Designing an antibody Fv against a Thermaerobacter DUF370 protein

Our target is a DUF370 domain-containing protein from Thermaerobacter.

Here is its sequence: MFLHIGSDAILPCREIVAILDAELLRHSQAVRDLVALQQLEKRVTDLSGGQPRSIVVADRGIFLSPISVLTLRRRGNVLLTEGTAPAR

And here is the starting Fv, numbered sequentially along each chain: VH: QVQLQESGPGLVAPSQSLSITCTVSGFSLTSYTVNWVRQPPGKGLEWLGMITTVGRTKYNSALKSRLSISKDNSKSQVFLKMNSLHTDDTARYYCARDEIMSLLYWGQGTTVTVSS VL: DIVLTQSPASLSASVGETVTITCRASGNVSIFLAWYQQKQGKSPQLLVYYAKYLADGVPSRFSGSGSGTQYSLKINSLQPDDFGSYYCQHTSPPSTFGGGTKLEIK

This is the structural model for those sequences.
């Protein structure tokens, strides 16, 4: 099963670790650390044109998605029962 | 309080080597990456390189053959070495703490003049 | 390495005016762009990180925007304290700075 995460991008649901709110780039040192570490390895893909609504954490890297956390969660509801991003 | 302070030789002859020490306080070098940036007189900022919390380095591609960045976590010091100096290396040299892809805290900088 | 081209190189403006400084990248830099202000004789100060977020203490008359290869810093209603030099930075290593924009009082 696959989740559409913006533009033409599709990820296998089993590769998705977490779906985070993009405002955590402002509010969470841990999220900023994660993004920085992945980008040091060139593993951040921006699907949002620099205007992300969500951050999709996957096995292959991080995707900056223009699609809201709520919308992505609804799309992957029963298929992502344990992949829900932590609140905070 | 977070502080960074650069200390360098002031005046250096061409072809010699430059060594600058960045002494930090108010944070641990095991928790933050430090960047080096220089600014020639009357000119813009030039990124030189960085050293991560675990000691991994990245350098400005045009300068990397002449640059070496290292640190001593226990002394709270980061070191910049540049070999084979030219007069074009005359600049103010800064160290700055990386706030996860931005430079929030900067030292005051130290001026290095490369001249005969 | 990514090359950043700032424009204009210099700009004269009056207090109360609105100005925009642009930064064009040679490749996609995504959110990894910062803006700095530097006053004569001082160290640079962070204004904007991740392309659009204001650093703490930066007045709301500053705003960053843009995506892909084209980024802007906008300063509404210029104040006397806003005159100085401005730099964009591609913050993903290897990092680069733009050439700078000097903003002078008219």
């Amino acid at each position: 099963m696959f989740l559409h995460i913006g533009s033409d991008a599709i990820l296998p649901c089993r590769e998705i670790v977490a779906i985070l709110d993009a405002e955590l780039l402002r509010h969470s040192q841990a999220v900023r650390d994660l993004v920085a570490l992945q980008q040091l390895e060139k593993r951040v893909t921006d699907l949002s044109g620099g205007q992300p609504r969500s951050i999709v954490v996957a096995d292959r890297g991080i995707f900056l998605s223009p699609i809201s956390v709520l919308t992505l969660r609804r799309r992957g509801n029963v298929l992502l029962t344990e992949g829900t991003a932590p609140a905070r | 309080q977070v502080q960074l302070q650069e200390s360098g030789p002031g005046l250096v002859a061409p072809s010699q080597s430059l060594s600058i020490t960045c002494t930090v306080s108010g944070f641990s070098l095991t928790s933050y990456t430090v960047n080096w940036v220089r600014q020639p007189p009357g000119k813009g900022l030039e990124w030189l390189g960085m050293i991560t919390t675990v000691g991994r380095t990245k350098y400005n591609s045009a300068l990397k053959s002449r640059l070496s960045i290292s640190k001593d976590n226990s002394k709270s010091q980061v070191f910049l070495k540049m070999n084979s100096l030219h007069t074009d290396d005359t600049a103010r040299y800064y160290c700055a703490r990386d706030e996860i892809m931005s430079l929030l805290y900067w030292g005051q900088g130290t001026t290095v003049t490369v001249s005969s | 390495d990514i090359v950043l081209t700032q424009s204009p190189a210099s700009l004269s403006a009056s207090v109360g005016e609105t100005v925009t400084i642009t930064c064009r990248a040679s490749g996609n830099v995504s959110i990894f762009l910062a803006w700095y202000q530097q006053k004569q004789g001082k160290s640079p100060q962070l204004l904007v990180y991740y392309a659009k977020y204001l650093a703490d203490g930066v007045p709301s008359r500053f705003s960053g925007s843009g995506s892909g290869t084209q980024y802007s810093l906008k300063i509404n209603s210029l104040q006397p304290d806003d005159f100085g030099s401005y730099y964009c930075q591609h913050t993903s290593p290897p990092s680069t700075f733009g050439g700078g924009t000097k903003l002078e009082i008219k």

Nothing here is measured at the bench; every structure and every change in binding is a model's prediction.

We begin with two mutations, VL F32Y and VL S92G, and the pair comes out behind in the prediction. In the starting design, VL F32 in CDR-L1 rests against target V35, Q39 and V44, while VL S92 in CDR-L3 hydrogen bonds to target Q39 and K42. So we add a hydroxyl beside a largely nonpolar patch and remove one that has polar partners. Either could be costly, but the variant cannot be placed reliably on the target. We keep the starting design.

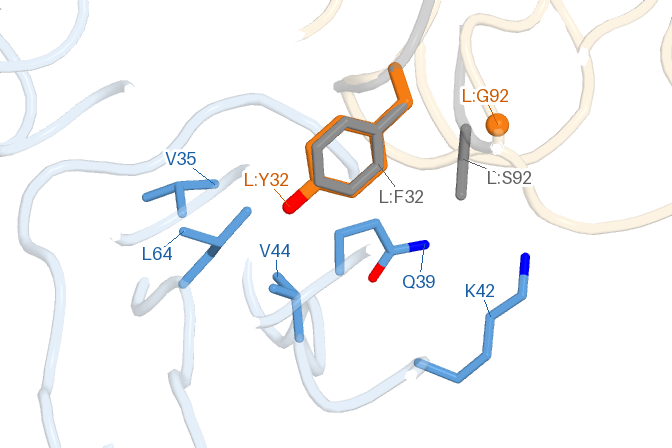
VL F32Y and S92G are laid onto the earlier pose near target V35, Q39, K42, V44 and L64, with old side chains gray, new ones orange and target residues blue. The close-ups each come from a single predicted structure, whose polar contacts are dashed; only those that persist from model to model count as bonds in the text.

Round two makes VL I31L and VL F32L. Predicted affinity falls sharply. The original VL I31 nestles against target L25, G50, P52 and L64, next door to the VL F32 ring. Leucine keeps both sites hydrophobic, but it moves the branch point at one and gives up the flat ring at the other. With no trustworthy pose, we can only infer that shape matters here as well as greasiness. Both mutations are dropped.

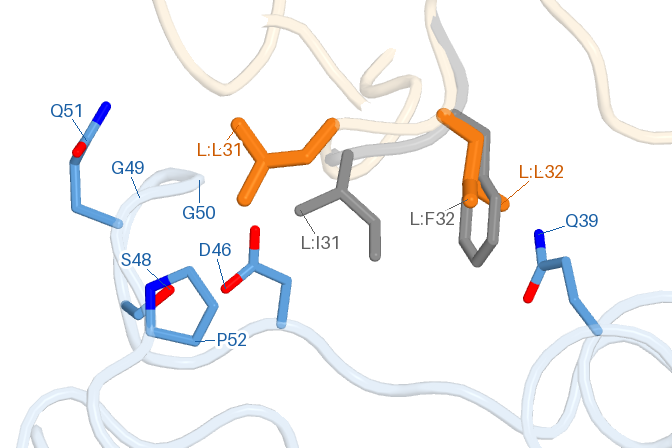
VL I31L and F32L are laid onto the earlier pose beside target Q39, D46 and S48 through P52.

Now to CDR-H2, with VH V54I and VH K58G. This variant is expected to be a much stronger binder. The valine has no lasting contact, whereas isoleucine, one carbon larger, reaches target L37. VH position 58 only grazes target L40, as lysine or as glycine. Elsewhere, VH M101 picks up target R32 and V35 and VL F32 picks up target L64, although some contacts go, including the hydrogen bond from VL S67 to the target G49 backbone. Better nonpolar packing is a plausible explanation, but we cannot divide the credit between the mutations. Both enter the best design so far.

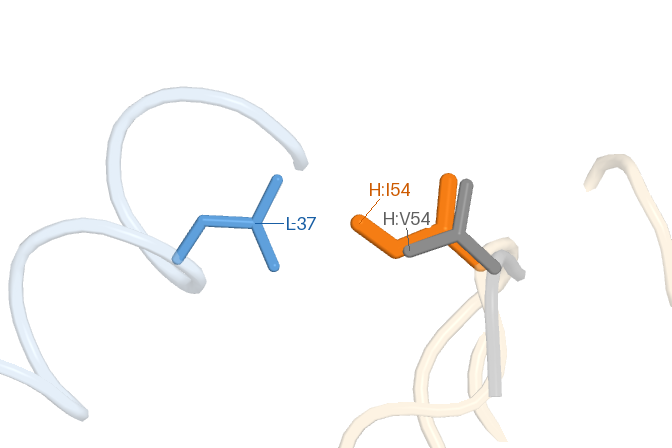
VH V54I is shown by target L37, with the old binder laid onto the new pose.

On that background, round four tries VL F32Y alone. It is computed to be strongly unfavorable. The phenylalanine lies against target V35, Q39 and L64, and with tyrosine the model finds no convincing arrangement. The only difference is a hydroxyl, so a reasonable inference is that this patch cannot accommodate a polar group at the ring's tip. We set it aside.

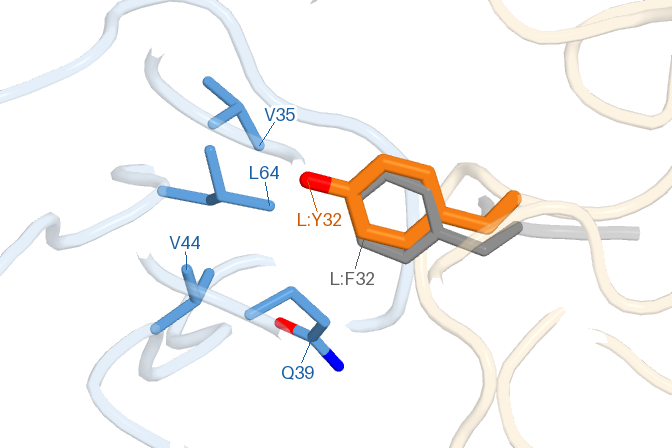
VL F32Y is shown with target V35, Q39, V44 and L64.

Next is VL K52S in CDR-L2, which leaves predicted affinity essentially unchanged. The lysine hydrogen bonds to target Q51, and the shorter serine has no regular partner. That bond appears to be worth little, as is common when water can take a flexible side chain's place. With nothing gained, the lysine stays.

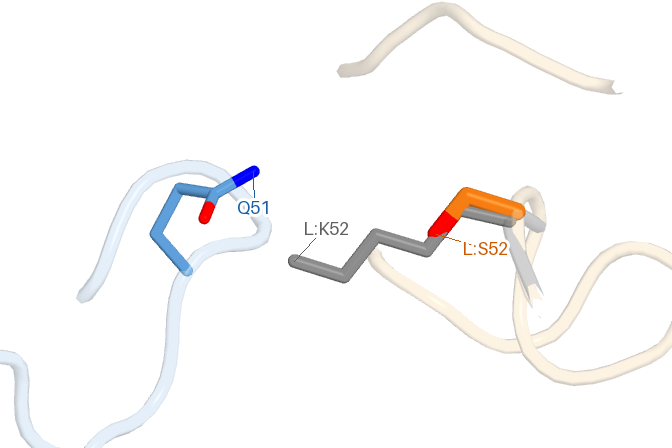
VL K52S is shown beside target Q51.

Round six pairs VL Y49H in the framework with VL Y53H in CDR-L2, and this is predicted to impair binding. Both positions face target R26. VL position 49 just brushes it before and after, while VL position 53 trades packing for a hydrogen bond. A broad aromatic face may suit that arginine better than a small polar ring, though either mutation could be responsible. We retain both tyrosines.

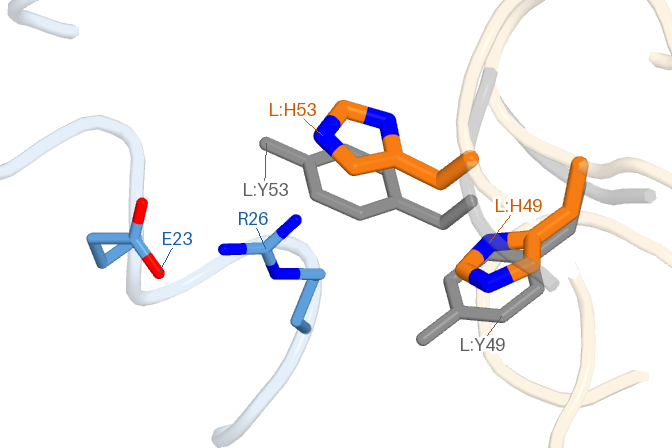
VL Y53H and Y49H appear with target E23 and R26.

Then come VL K52H and, in CDR-L3, VL P94Q. The result is expected to be a weaker binder. Histidine gives up the hydrogen bond to target Q51, and glutamine loses the proline's faint contact with target K42. The neighbors adjust too: the VL T91 backbone takes over from VL S92 in bonding to target Q39, and farther off, VH I54 leaves target L37. Since serine lost the same Q51 bond harmlessly, we might suspect the removal of a loop-stiffening proline, but the pair does not prove it. Neither is kept.

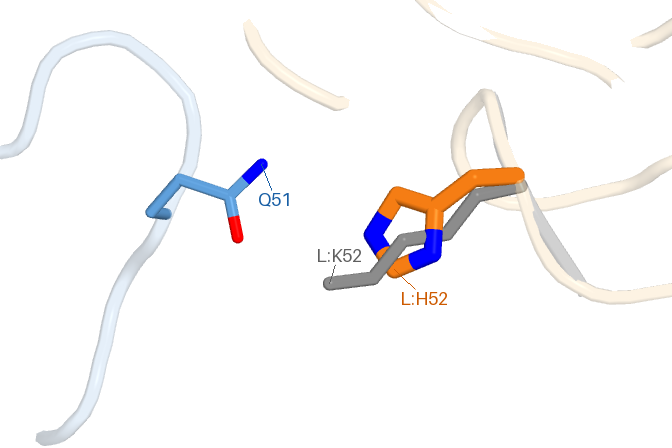
VL K52H is drawn next to target Q51.

In round eight we have VH T53Q and VH R56E, both in CDR-H2. They come out far behind in the prediction. VH R56 lies along target L37 and forms a salt bridge with target E41. Glutamate preserves the packing but loses the bridge, reversing the charge near an acidic partner. The new glutamine merely skims target Q29, A30 and D33, and VH I54 again loses target L37. The charge reversal looks the likelier cause, and we discard both.

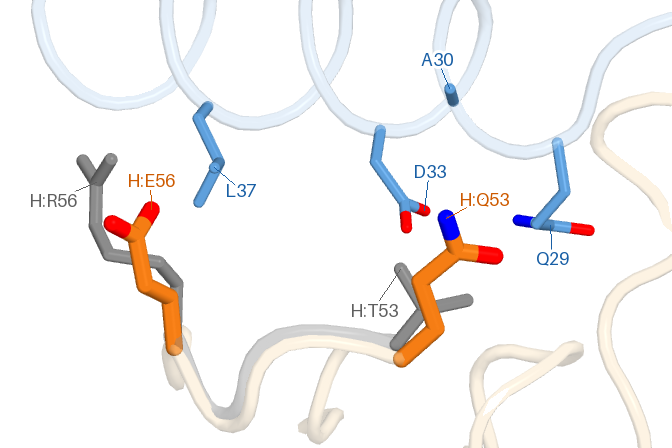
VH R56E and T53Q appear with target Q29, A30, D33 and L37, the old binder laid onto the new pose.

Round nine is a single mutation, VL F32W, and predicted affinity rises. Where phenylalanine meets target V35, Q39 and L64, tryptophan meets target L25, V35 and L64, an entirely hydrophobic set. The gain comes even though VL S92 loses its hydrogen bond to target Q39. The broader ring presumably covers this patch better, which also suggests that tyrosine's trouble lies in where its hydroxyl points, more than in bulk. VL W32 joins the best design so far.

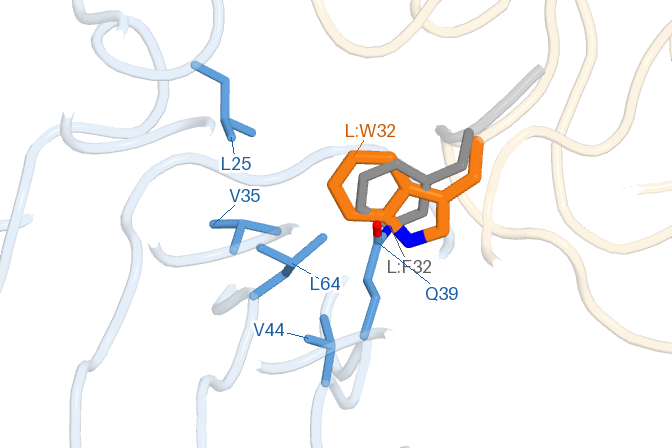
VL F32W is shown among target L25, V35, Q39, V44 and L64.

We follow with VH G58A and VL Y50R, which are predicted to impair binding severely. VL Y50, in CDR-L2, leans on target L25 and R26 and hydrogen bonds to the L25 backbone. Arginine would remove that ring and bring positive charge toward target R26. VH G58 hardly meets the target, though glycine can matter for backbone shape. There is no dependable pose to settle the question, and neither mutation goes forward.

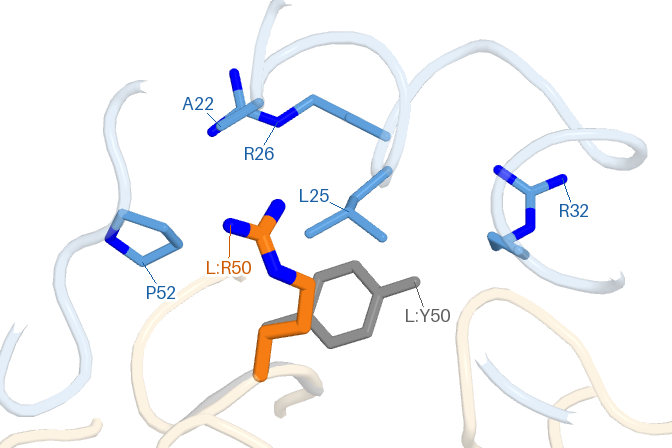
VL Y50R is shown with target A22, L25, R26, R32 and P52.

Round eleven combines VL Y49D with VL S92K. Predicted affinity falls steeply. Beforehand, VL Y49 sits at the fringe of target R26, and the small VL S92 tucks against target Q39. Both become charged, and charges are expensive to strip of water unless they find well-placed partners. That remains a guess, because the variant's placement is uncertain. We leave these behind.

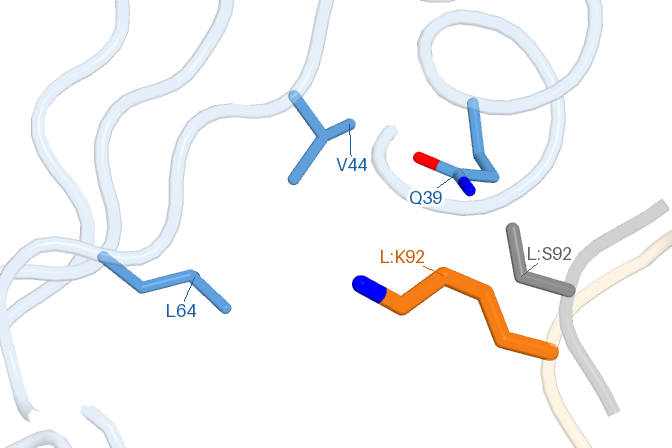
VL S92K appears beside target Q39, V44 and L64.

Next we take VH I54M with VL W32V, a combination computed to be highly unfavorable. Methionine does not hold the isoleucine's contact with target L37, and valine holds none of the tryptophan's with target L25, V35 and L64. The whole Fv shifts. VH T33 finds hydrogen bonds to target Q29 and D33, but VH R56 loses its salt bridge and VH M101 comes off target V35 and A36. Apparently the new polar contacts cannot replace those anchors. Isoleucine and tryptophan remain.

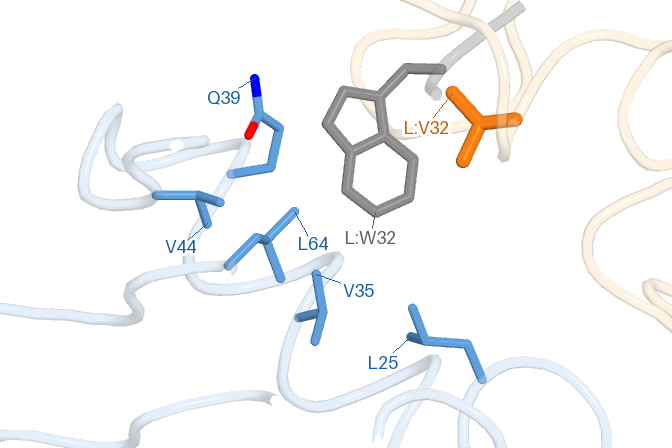
VL W32V is drawn with target L25, V35, Q39, V44 and L64.

Round thirteen brings VH T52L in CDR-H2 and VH I100Y in CDR-H3. This design comes out ahead in the prediction. Threonine contacts only target L37, while leucine spreads across target A36, L37 and L40, a nonpolar face of the helix that suits it well. The isoleucine scarcely reaches target R32, while tyrosine settles against target R26. In addition, VH E99 gains a salt bridge with target R32, and VH R56 reaches target L40. Either mutation may contribute, and we carry both into the best design so far.

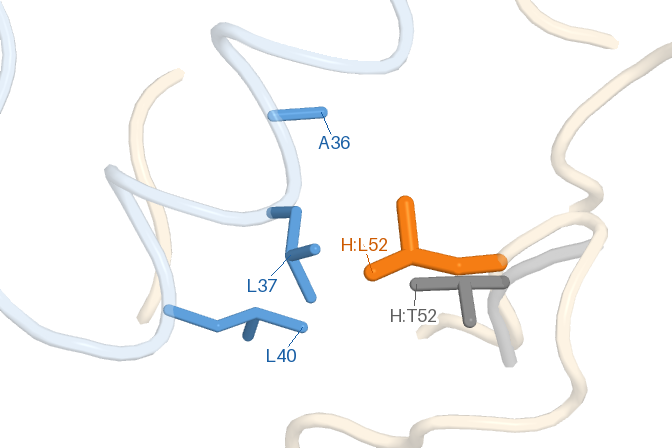
VH T52L is shown against target A36, L37 and L40.

Now consider VH S31H in CDR-H1 with VH M101L in CDR-H3. The prediction is about level. VH position 31 stays at the margin of target Q29 and D33. Leucine keeps the methionine's contacts with target R32 and V35 but misses A36, while VH Y100 gains target R32 and VH R56 loses target L40. These small exchanges may simply cancel, and we adopt neither mutation.

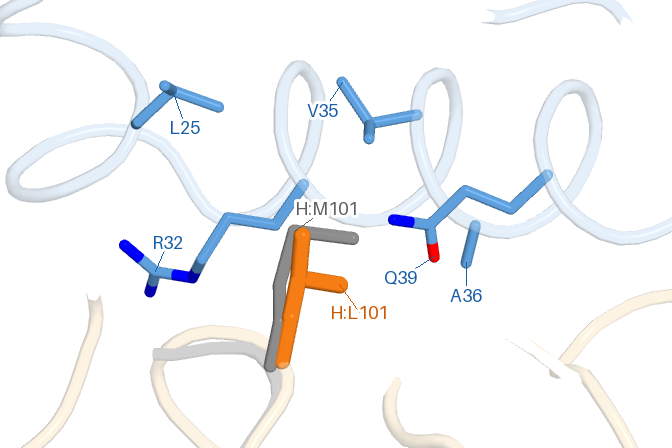
VH M101L appears among target L25, R32, V35, A36 and Q39.

Round fifteen tests VH L52F and VL S30D. Together they are expected to give a weaker binder. Phenylalanine covers the same target residues as leucine, A36, L37 and L40. In CDR-L1, however, a serine that hydrogen bonds to target D46 becomes an aspartate, putting two negative charges side by side. Repulsion is the natural reading, although we cannot clear the larger ring. The best design so far stands.

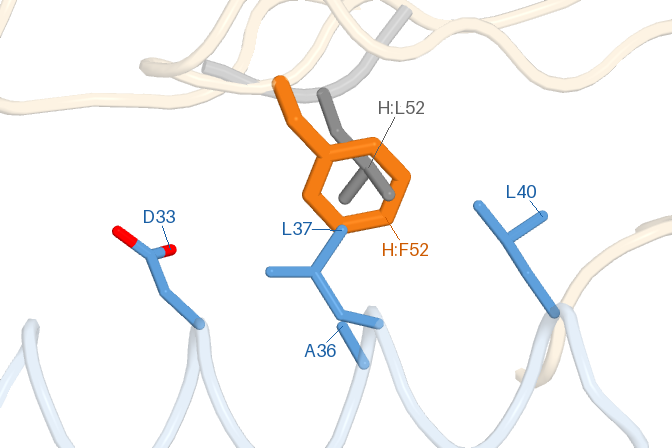
VH L52F is shown with target D33, A36, L37 and L40.

Back in CDR-H3, we make VH D98Q and VH M101H, and predicted affinity holds about steady. The aspartate has no stable target contact, and glutamine only grazes target A36. Histidine keeps the packing against target R32, V35 and A36 and adds a hydrogen bond to the R32 backbone. Against that, VH E99 loses its salt bridge, VL W32 loses target L25, and VL S92 loses target Q39. It looks like an even trade, and we do not take it.

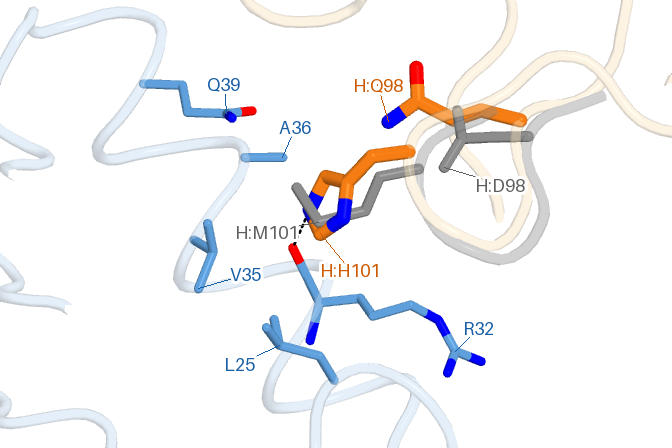
VH M101H and D98Q are drawn with target L25, R32, V35, A36 and Q39.

Round seventeen has VH T53D and VL Y53F, which are computed to be roughly neutral. Phenylalanine lies against target R26 just as tyrosine does, suggesting that the ring is the useful part. The aspartate presses close to target D33, which threonine only brushes. You might expect a penalty from those like charges, and the contacts do not explain why none shows. We stay with the existing residues.

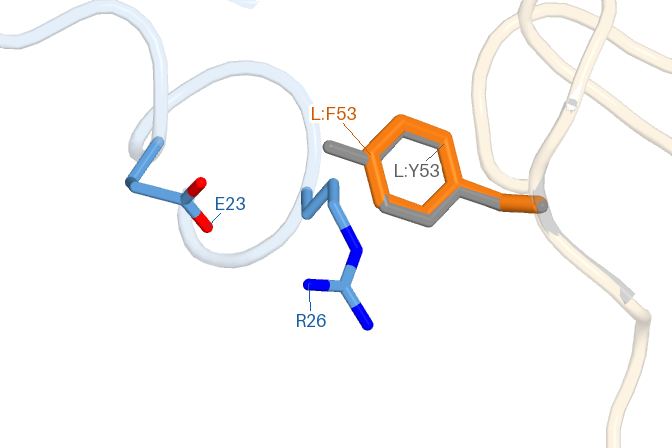
VL Y53F is shown beside target E23 and R26.

Round eighteen takes VH M101H by itself. It makes little difference to predicted binding. Histidine again bonds to the target R32 backbone and rests against R32 and V35, this time without the methionine's contact to A36. VH Y100 gains target R32, but VH R56, VL W32 and VL S92 lose packing with target L40, L25 and Q39, respectively. An added hydrogen bond seems once more to be offset elsewhere, so methionine stays.

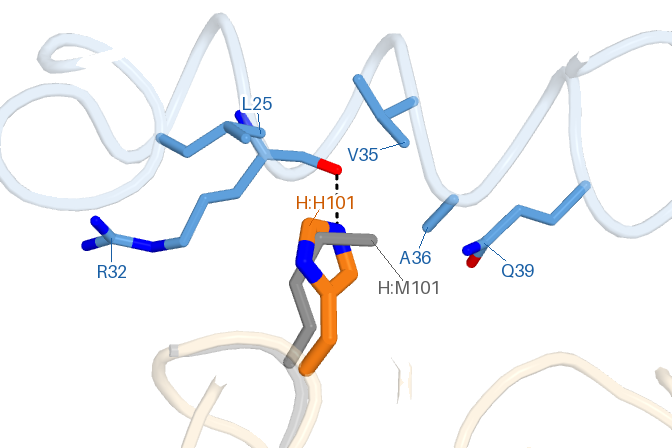
VH M101H is shown among target L25, R32, V35, A36 and Q39.

The best design overall is therefore the one from round thirteen. It carries VH T52L, V54I, K58G and I100Y together with VL F32W. Its interface is modelled with confidence, and it is expected to be a much stronger binder than the starting Fv.

Here is its sequence: VH: QVQLQESGPGLVAPSQSLSITCTVSGFSLTSYTVNWVRQPPGKGLEWLGMILTIGRTGYNSALKSRLSISKDNSKSQVFLKMNSLHTDDTARYYCARDEYMSLLYWGQGTTVTVSS VL: DIVLTQSPASLSASVGETVTITCRASGNVSIWLAWYQQKQGKSPQLLVYYAKYLADGVPSRFSGSGSGTQYSLKINSLQPDDFGSYYCQHTSPPSTFGGGTKLEIK

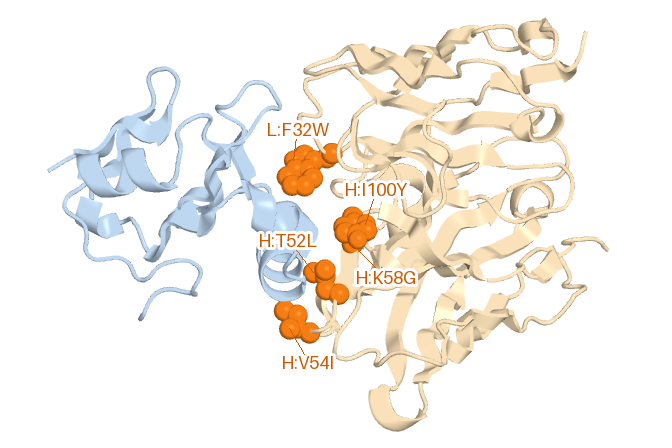
The whole final complex is shown with the target pale blue, the binder pale orange and the side chains that differ from the start as orange spheres.

So what does this target want from a binder? The predictions favor well-fitted cover for two hydrophobic patches. Target L25, V35 and L64 are best served by tryptophan at VL 32, with isoleucine at VL 31 against the nearby target loop. Target A36, L37 and L40 suit leucine at VH 52 and isoleucine at VH 54, remembering that these arrive together with VH Y100 and VH G58, respectively. Between the patches, VH 101 is more forgiving, with methionine, leucine and histidine faring about alike.

Around that core, the favored design surrounds target R26 with aromatic rings from VL 49, VL 50, VL 53 and VH 100. It pairs VH R56 with target E41 and VH E99 with target R32, and it keeps small serines at VL 30 and VL 92, facing target D46 and Q39.

The clearest thing to avoid is tyrosine at VL 32. On the evidence of paired mutations, the predictions also discourage smaller aliphatic residues there, acids at VH 56 or VL 30, charges or histidines in place of the VL tyrosines, and replacing VL S92 or P94. Throughout, they favor keeping the hydrophobic packing and the salt bridge to target E41 over gaining an extra hydrogen bond.